The starting design is an antibody Fv set against a PilZ domain-containing protein from Betaproteobacteria. Nothing here was tested at the bench: the structures and the effects on binding all come from computation.

Target sequence: MPPFDPYHERRGARRLQMGCKARIKSLHTGETHYGECVDLSVDGMAFRSSFVPQHGERLSVIVLAPAVGGLPGKPLEAEVEVRRCNEVKRGLVYEIGTRIIKRKN

Starting design: VH: QVQLQQSGAELVKPGASVKISCKASGYTFTDSDTNWVKQRPGKGLEWIGQISFYNGRTNYNGKFKGKATLTADKSSSTAYMQFSSLTSEDSAVYFCARSETDHPYYIDYWGQGTTLTVSS VL: DIQMTQTTSSLSASLGDRVSISCRASQDVSGFLNWYQQKPDGTVKLLIHYASQLHSGVPSRFSGSGFGTDYSLTITNLEQEDIATYFCQQDWGQTQTFGAGTKLEIK

In silico complex, binder last:
């Protein structure tokens, strides 16, 4: 399984760009954080948030689909593992790259 | 079948402590959170907190921090809630309820409730 | 904490009617809004999650709608077994909170 990397095409994986509201719950601490899902592929997800996780941290995430015609779609539910966390705006916004462990729907 | 069996009704005096149990069956206990909810007569529902068996973490409603203590015994698939320094305001029905780790965003199965009466 | 308001504490309707129960959150809960039914014997069951997702085994005459802060539960073709108190609950915040409930009676 290739690592989550927005600059490379991967065989068997397809990336989608999304600006979708997300709720992120740490399975290690139980704390709830909020952000946006900004990239989605068959095996990975990337988020933007003020949350600074540890590498390998397991997260339970829910991602809201963009509203179409004023009606929200079904949310995506998944458990993911943190693979990277890059500073986008120091102290305010980080990009969190994750590997999908389990799709719940 | 998913089932949560709660311990029986309790009648206690003010200032005492009580421990209510919630035995789970029909699902993988370590893949779930156990929630606790208070309901006073004629009142709505108040979430007390939850305990996760993934790593033992607890989260409490701030109103119940220092009042309730959530624990669990993995070997018996039993969650516990202990109240201390009881007052008449603690008289209520208490529910335990499951949320799966896979669907941690809602509570899906509820125990039968345990009535606690605090009376002098 | 996010406060959940159900302004109607009780309502009465006839068999076969259509009713709607309202729930308002003090801030945007982004569809993380669930509905529960509590029967007179105290039994509590999940009806709806994510504002509009019907839980497994729940009759299709139940439906949920809403977005942001304003949500509703709709019941069509009311049946005798629908006598219950209905609670909304948000799971967007760190602390889960419930509405005060709406008691449904059938004449």
């Amino acid at each position: 399984m290739p690592p989550f990397d927005p600059y490379h095409e991967r065989r068997g994986a397809r990336r989608l760009q999304m600006g979708c509201k997300a709720r992120i719950k740490s399975l290690h601490t139980g704390e709830t954080h909020y952000g946006e899902c900004v990239d989605l592929s068959v095996d990975g997800m990337a988020f933007r948030s003020s949350f600074v996780p540890q590498h390998g941290e397991r997260l339970s995430v829910i991602v809201l689909a963009p509203a179409v015609g004023g009606l929200p779609g079904k949310p995506l539910e998944a458990e993911v593992e943190v693979r990277r966390c890059n500073e986008v705006k120091r102290g305010l916004v980080y990009e969190i790259g994750t590997r999908i462990i389990k799709r719940k729907n | 079948q998913v089932q949560l069996q709660q311990s029986g009704a309790e009648l206690v005096k003010p200032g005492a402590s009580v421990k209510i149990s919630c035995k789970a069956s029909g699902y993988t206990f370590t893949d779930s959170d156990t929630n606790w909810v208070k309901q006073r007569p004629g009142k709505g529902l108040e979430w007390i907190g939850q305990i996760s068996f993934y790593n033992g973490r607890t989260n409490y409603n701030g109103k119940f921090k220092g009042k309730a203590t959530l624990t669990a015994d993995k070997s018996s698939s039993t969650a516990y809630m202990q109240f201390s320094s009881l007052t008449s305001e603690d008289s209520a029905v208490y529910f335990c309820a499951r949320s799966e780790t896979d669907h941690p965003y809602y509570i899906d199965y509820w125990g039968q409730g345990t009535t606690l009466t605090v009376s002098s | 904490d996010i406060q959940m308001t159900q302004t109607t504490s009780s309502l009465s309707a006839s068999l076969g009617d259509r009713v709607s129960i309202s729930c308002r959150a003090s801030q945007d809960v982004s569809g993380f809004l669930n509905w529960y039914q509590q029967k007179p014997d105290g039994t509590v069951k999940l009806l709806i999650h994510y504002a509009s997702q019907l839980h497994s085994g729940v009759p299709s005459r139940f439906s949920g709608s809403g977005f942001g802060t304003d949500y509703s539960l709709t019941i069509t073709n009311l049946e005798q077994e629908d006598i219950a108190t209905y609670f909304c609950q948000q799971d967007w915040g760190q602390t889960q909170t419930f509405g005060a409930g709406t008691k449904l009676e059938i004449k």

Residues are numbered sequentially along each chain. Antibody residues are marked heavy or light, and all others belong to the target.

The Fv sits across a group of strands and their adjoining loops. CDR-H2 follows the stretch from K25 to G30, while CDR-H3 reaches from R23 and I62 over to E77, K102 and K104. On the light side, CDR-L3 meets K21, R23 and Y34, and the other two loops touch nonpolar I62, L64 and P75.

## Heavy D33Y

The heavy D33Y mutant is predicted to bind worse than the start and is set aside. In CDR-H1, the aspartate forms a salt bridge with K25, which a bulky, neutral tyrosine cannot reproduce. The mutant has no reliable modelled pose, so the tyrosine's own contacts are unknown.

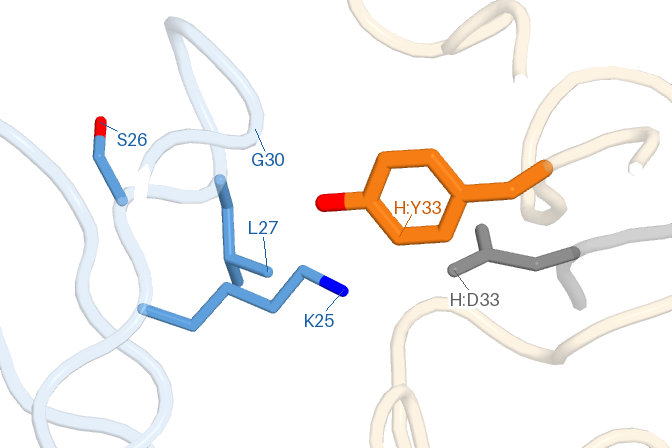
Heavy D33Y near target K25 and L27, with the old side chain in gray, the new one in orange and target residues in blue. Throughout, dashed lines are the polar contacts of just the one model drawn; the text counts only contacts that most of the models share.

## Light W92D

Predicted binding is weaker with light W92D, so the starting design stays. This CDR-L3 tryptophan lies against K21, R23 and Y34. An aspartate might seem to suit two basic neighbors, but their long carbon chains probably favor a broad ring. Again the complex cannot be placed with confidence.

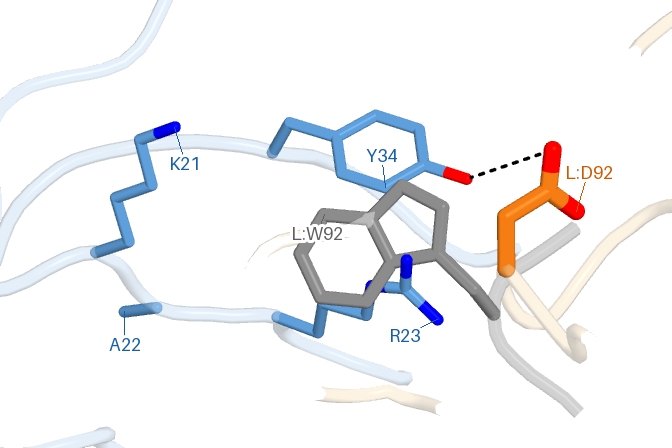
Light W92D beside target K21, R23 and Y34.

## Heavy Y54D/D102S

Heavy Y54D/D102S ranks higher and becomes the best design so far. Heavy position 54, in CDR-H2, makes no lasting contact in either form. In CDR-H3, heavy D102 pairs with K102 but also sits near the like-charged E79. Serine gives up both the attraction and the repulsion, hydrogen bonding to K104 and, through its backbone, to S60. Elsewhere, heavy D33 loses its salt bridge. Relieving the repulsion may help, though the two changes cannot be credited separately.

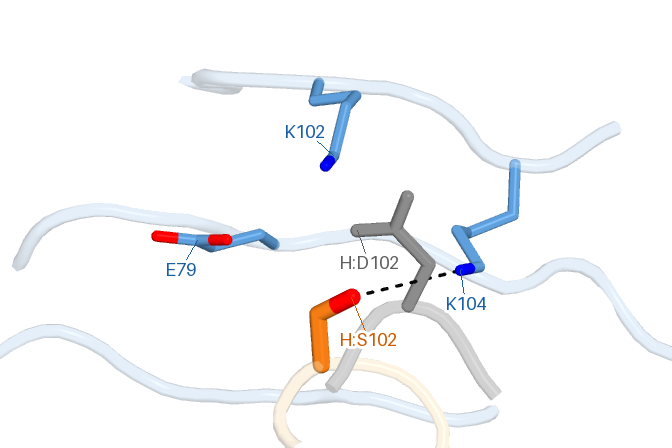
Heavy D102S among target E79, K102 and K104.

## Light D91S

With light D91S, predicted affinity is far lower, and the change is dropped. In the best design so far, this CDR-L3 aspartate holds R23 through a backbone hydrogen bond, which serine could also make. The starting design shows a salt bridge here too, so the charge may matter, but the mutant's pose is too uncertain to tell.

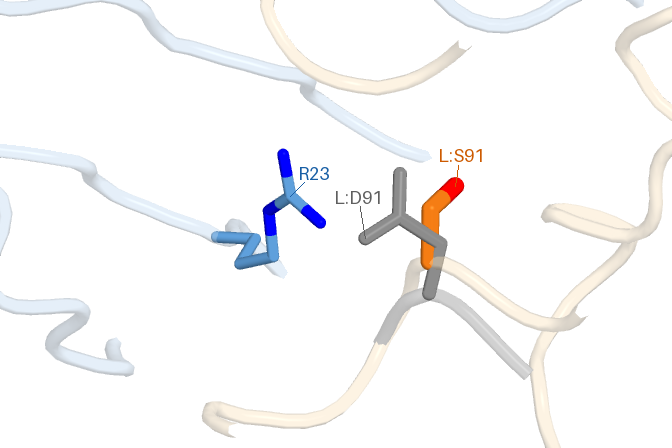
Light D91S next to target R23.

## Heavy H103F

Heavy H103F is predicted to bind better and is carried forward. The CDR-H3 histidine hydrogen bonds to E77 and touches K104. Phenylalanine loses that bond but nestles among E77, A78, K102, R103 and K104, suggesting that the carbon-rich parts of these residues make a good seat for a nonpolar ring. Next door, heavy S102 trades its bond to K104 for bonds to E79 and K102.

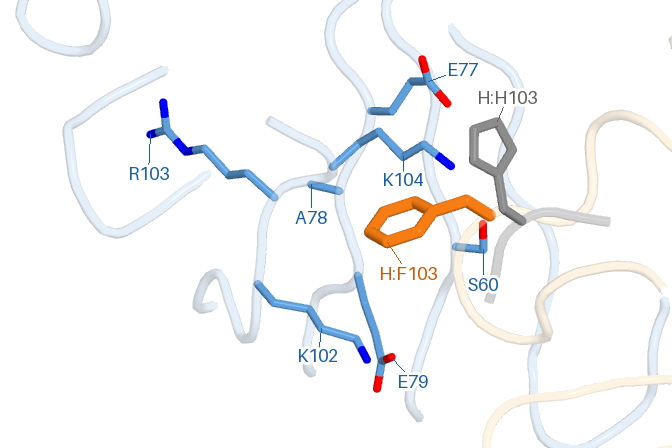
Heavy H103F with target E77, A78, K102, R103 and K104.

## Light Y50R

Light Y50R leaves predicted binding about the same and is not kept. The CDR-L2 tyrosine rests on L64 and P75. Arginine instead forms a salt bridge with E77 but comes close to the positive K104, and heavy E100 loses its salt bridge to that lysine. The gains and losses may cancel.

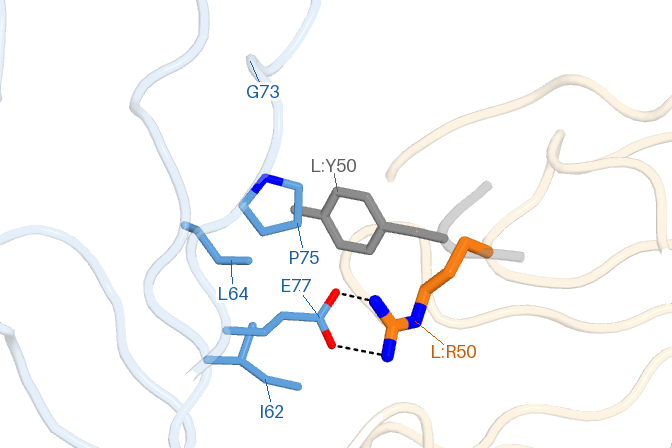
Light Y50R near target L64, P75 and E77.

## Light Y50H

Light Y50H ranks level with the best design so far, so tyrosine stays. Histidine gives up the contacts with L64 and P75 and finds no steady replacement, which suggests they contribute little.

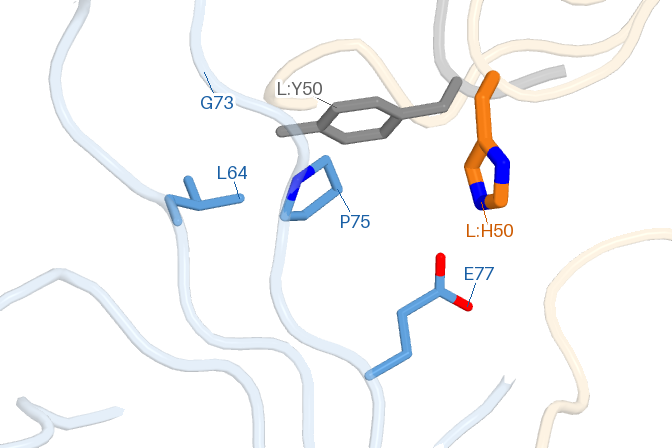
Light Y50H alongside target L64, P75 and E77.

## Light F32V

Predicted affinity is higher for light F32V, which joins the design. The CDR-L1 phenylalanine touches I62 and L64, whereas valine reaches only I62. Meanwhile light Y50 shifts from L64 to I62 and hydrogen bonds to E77. Removing the ring may let its neighbors settle more comfortably.

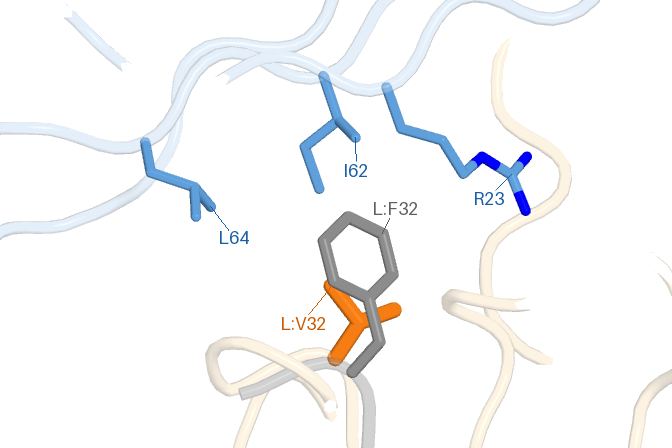
Light F32V facing target I62 and L64.

## Heavy D33Y in a new background

Applied to the best design so far, heavy D33Y is predicted to bind worse and is discarded. The aspartate now has no steady target contact, so a lost salt bridge cannot be the whole explanation. Tyrosine only grazes K25 and L27, while heavy R57 loses its hold on L27 and G30 and bonds to the H28 backbone instead. The ring's bulk may disturb CDR-H2.

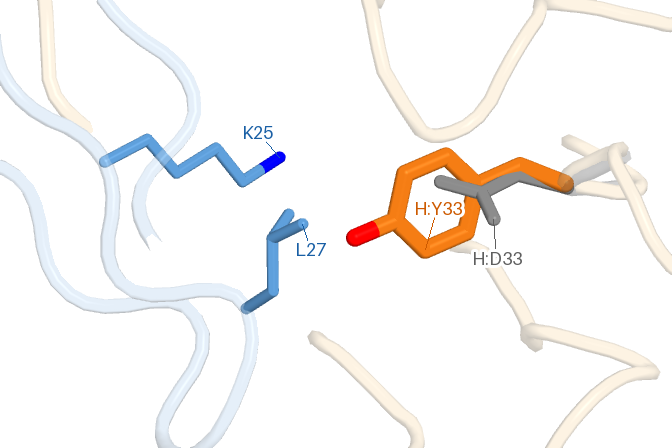
Heavy D33Y beside target K25 and L27.

## Heavy F103N/light S30A

The heavy F103N/light S30A mutant ranks far lower, and neither change is kept. Asparagine removes the ring seated between E77 and K104, and alanine removes the CDR-L1 hydroxyl that bonds to K21. Either loss could matter, and no dependable pose emerges to help separate them.

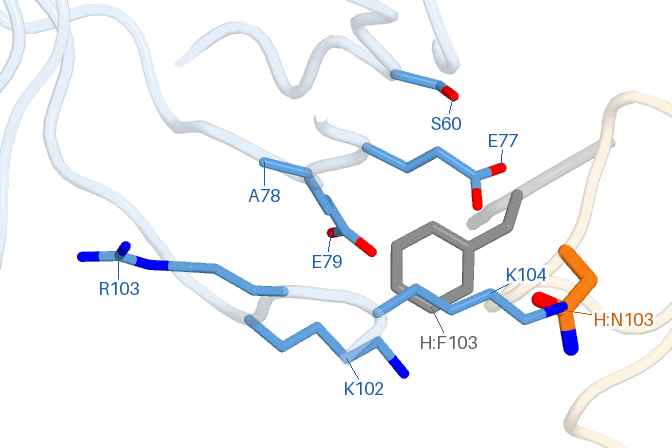
Heavy F103N, laid onto the earlier design's pose, near target E77, A78, K102, R103 and K104.

## Heavy P104Y/Y105S

Predicted binding is essentially unchanged by heavy P104Y/Y105S, and the pair is left behind. In CDR-H3, the proline only brushes K25 and S60, while its tyrosine replacement lies against both and L27, adding a backbone bond to R23. Heavy Y105 covers R23, I62 and E77, but serine offers just a hydrogen bond to E77. Moving the ring along by one residue seems to exchange one useful surface for another.

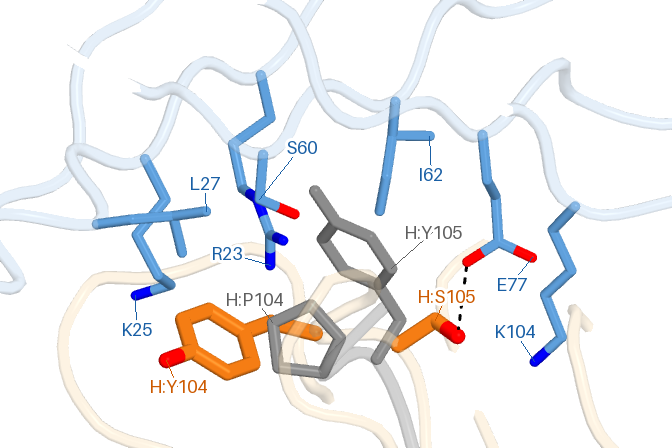
Heavy P104Y/Y105S among target R23, K25, L27, S60, I62 and E77.

## Light W92F

Light W92F is predicted to bind far worse, so tryptophan remains. Phenylalanine preserves the contacts with R23 and Y34, including the backbone bond to Y34, but no longer reaches K21 or L64. Together with the aspartate result, this suggests the site needs the full breadth of tryptophan's double ring.

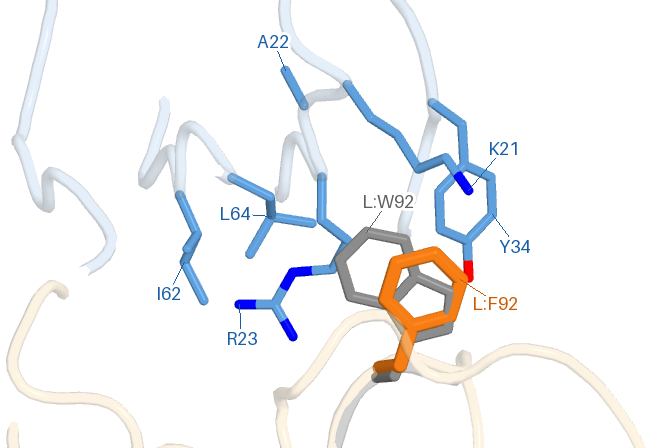
Light W92F with target K21, R23, Y34 and L64.

## Heavy Y105L

Predicted binding is stronger with heavy Y105L, making it the best design so far. Leucine stays against I62 and E77 while letting go of R23, and light Y50 moves from E77 back to L64. A compact nonpolar side chain may fit better beside I62, though the contacts alone do not account for the gain.

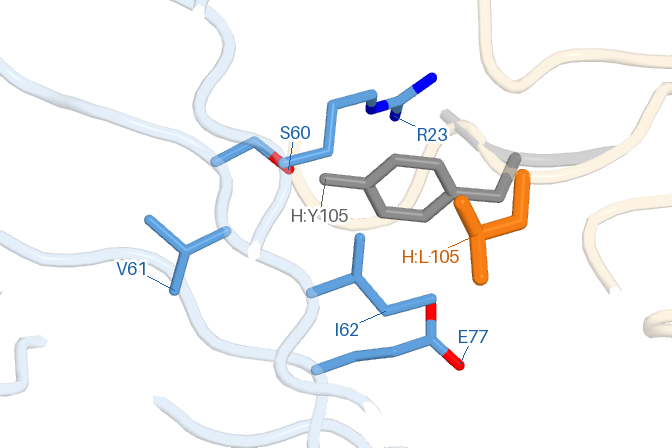
Heavy Y105L near target R23, I62 and E77.

## Light S30I/Q94R

Light S30I/Q94R has lower predicted affinity and is passed over. Isoleucine touches K21 but cannot hydrogen bond to it as serine does. In CDR-L3, glutamine bonds to the backbone of G30 and T32; arginine keeps the T32 bond but shifts toward Y34. Heavy R57 and N59 also lose contact with G30. A looser hold on that stretch is a plausible cost, but either change could be responsible.

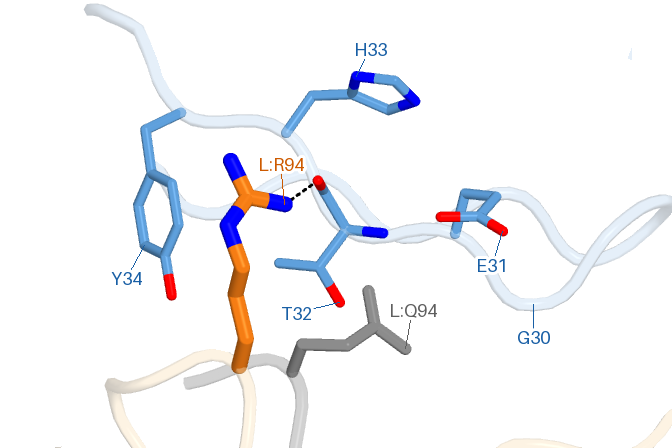
Light Q94R along target G30, E31, T32 and Y34.

## Light V32L

Light V32L makes no real difference to predicted binding, so valine stays. Leucine presses on I62, which valine now only skims, while light Q53 loses touch with K74. Either aliphatic side chain appears to suit this spot.

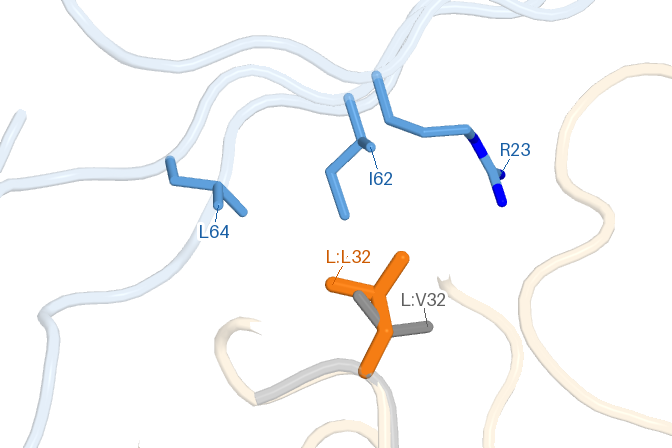
Light V32L beside target I62 and L64.

## Heavy L105Y/light T95P

Heavy L105Y/light T95P ranks far lower and is not adopted. The restored tyrosine turns toward R23 and K25, leaving I62, and heavy N59 loses T29 and G30. Light position 95 has no steady target contact either way, but proline could reshape CDR-L3. The reversal undoes an earlier gain, so the proline need not explain the whole drop.

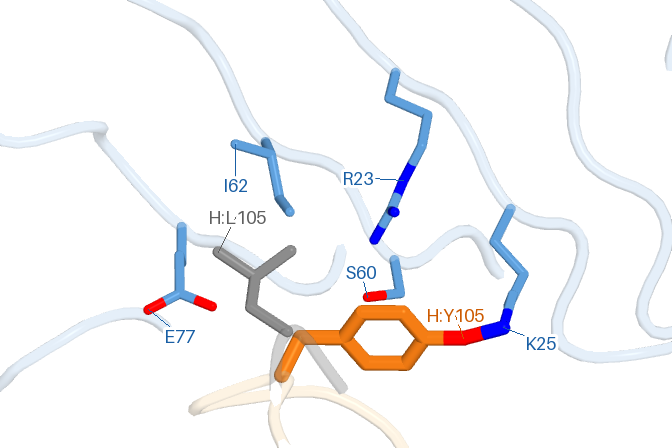
Heavy L105Y among target R23, K25, I62 and E77.

## Heavy S102G

Predicted binding weakens with heavy S102G, and serine is retained. Glycine keeps the backbone bond to S60 but has no hydroxyl for E79 and K102. Heavy E100 picks up a salt bridge with K102, while CDR-H2 loses contacts around L27 to G30. The missing hydroxyl and a more flexible loop could both contribute.

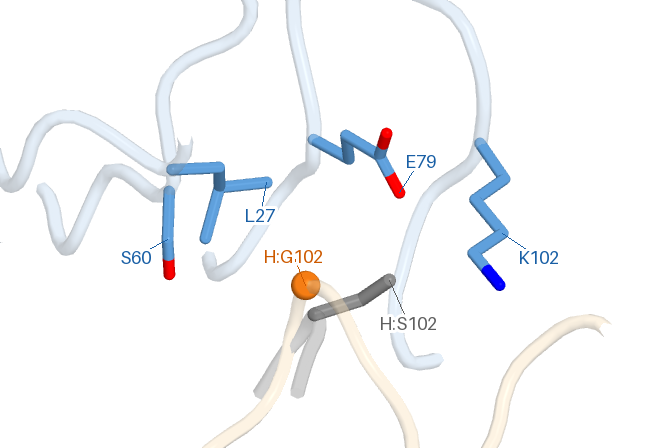
Heavy S102G near target S60, E79 and K102.

## Light Y50G

Light Y50G ranks about the same and is not carried forward. Glycine abandons I62, L64 and P75, while heavy Y106 gains contact with K104. As with arginine and histidine, losing the tyrosine seems to cost little.

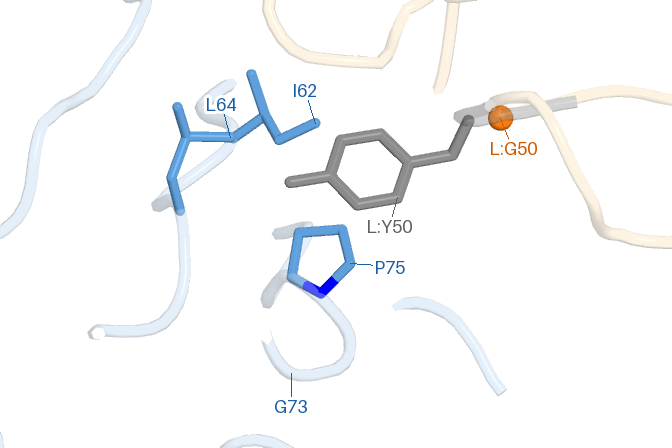
Light Y50G opposite target I62, L64 and P75.

## What this target wants

The best design overall carries heavy Y54D/D102S/H103F/Y105L and light F32V. It is predicted to bind far better than the start, with a confidently modelled interface.

Final design: VH: QVQLQQSGAELVKPGASVKISCKASGYTFTDSDTNWVKQRPGKGLEWIGQISFDNGRTNYNGKFKGKATLTADKSSSTAYMQFSSLTSEDSAVYFCARSETSFPLYIDYWGQGTTLTVSS VL: DIQMTQTTSSLSASLGDRVSISCRASQDVSGVLNWYQQKPDGTVKLLIHYASQLHSGVPSRFSGSGFGTDYSLTITNLEQEDIATYFCQQDWGQTQTFGAGTKLEIK

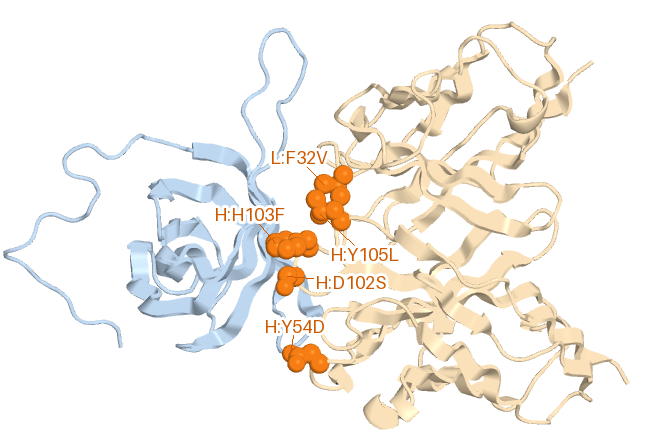
The whole final complex, with the target in pale blue, the binder in pale orange and side chains that differ from the start as orange spheres.

The predictions favor an interface carried by CDR-H3 and CDR-L3. On the heavy chain, that means a small hydrogen-bonding residue at 102 between E79 and K102, a nonpolar ring at 103 between E77 and K104, and leucine at 105 against I62. On the light chain, it means aspartate at 91 beside R23, tryptophan at 92 spanning K21, R23, Y34 and L64, and a modest aliphatic residue at 32. Polar light S30 and Q94 look worth keeping, though they were changed only in pairs, while light 50 tolerates very different side chains.

The predictions disfavor shrinking light W92, neutralizing light D91, stripping heavy 102 down to glycine and placing tyrosine at heavy 33. Charged as this surface is, the modelled gains come with better-fitting neutral side chains at the interface rather than added salt bridges.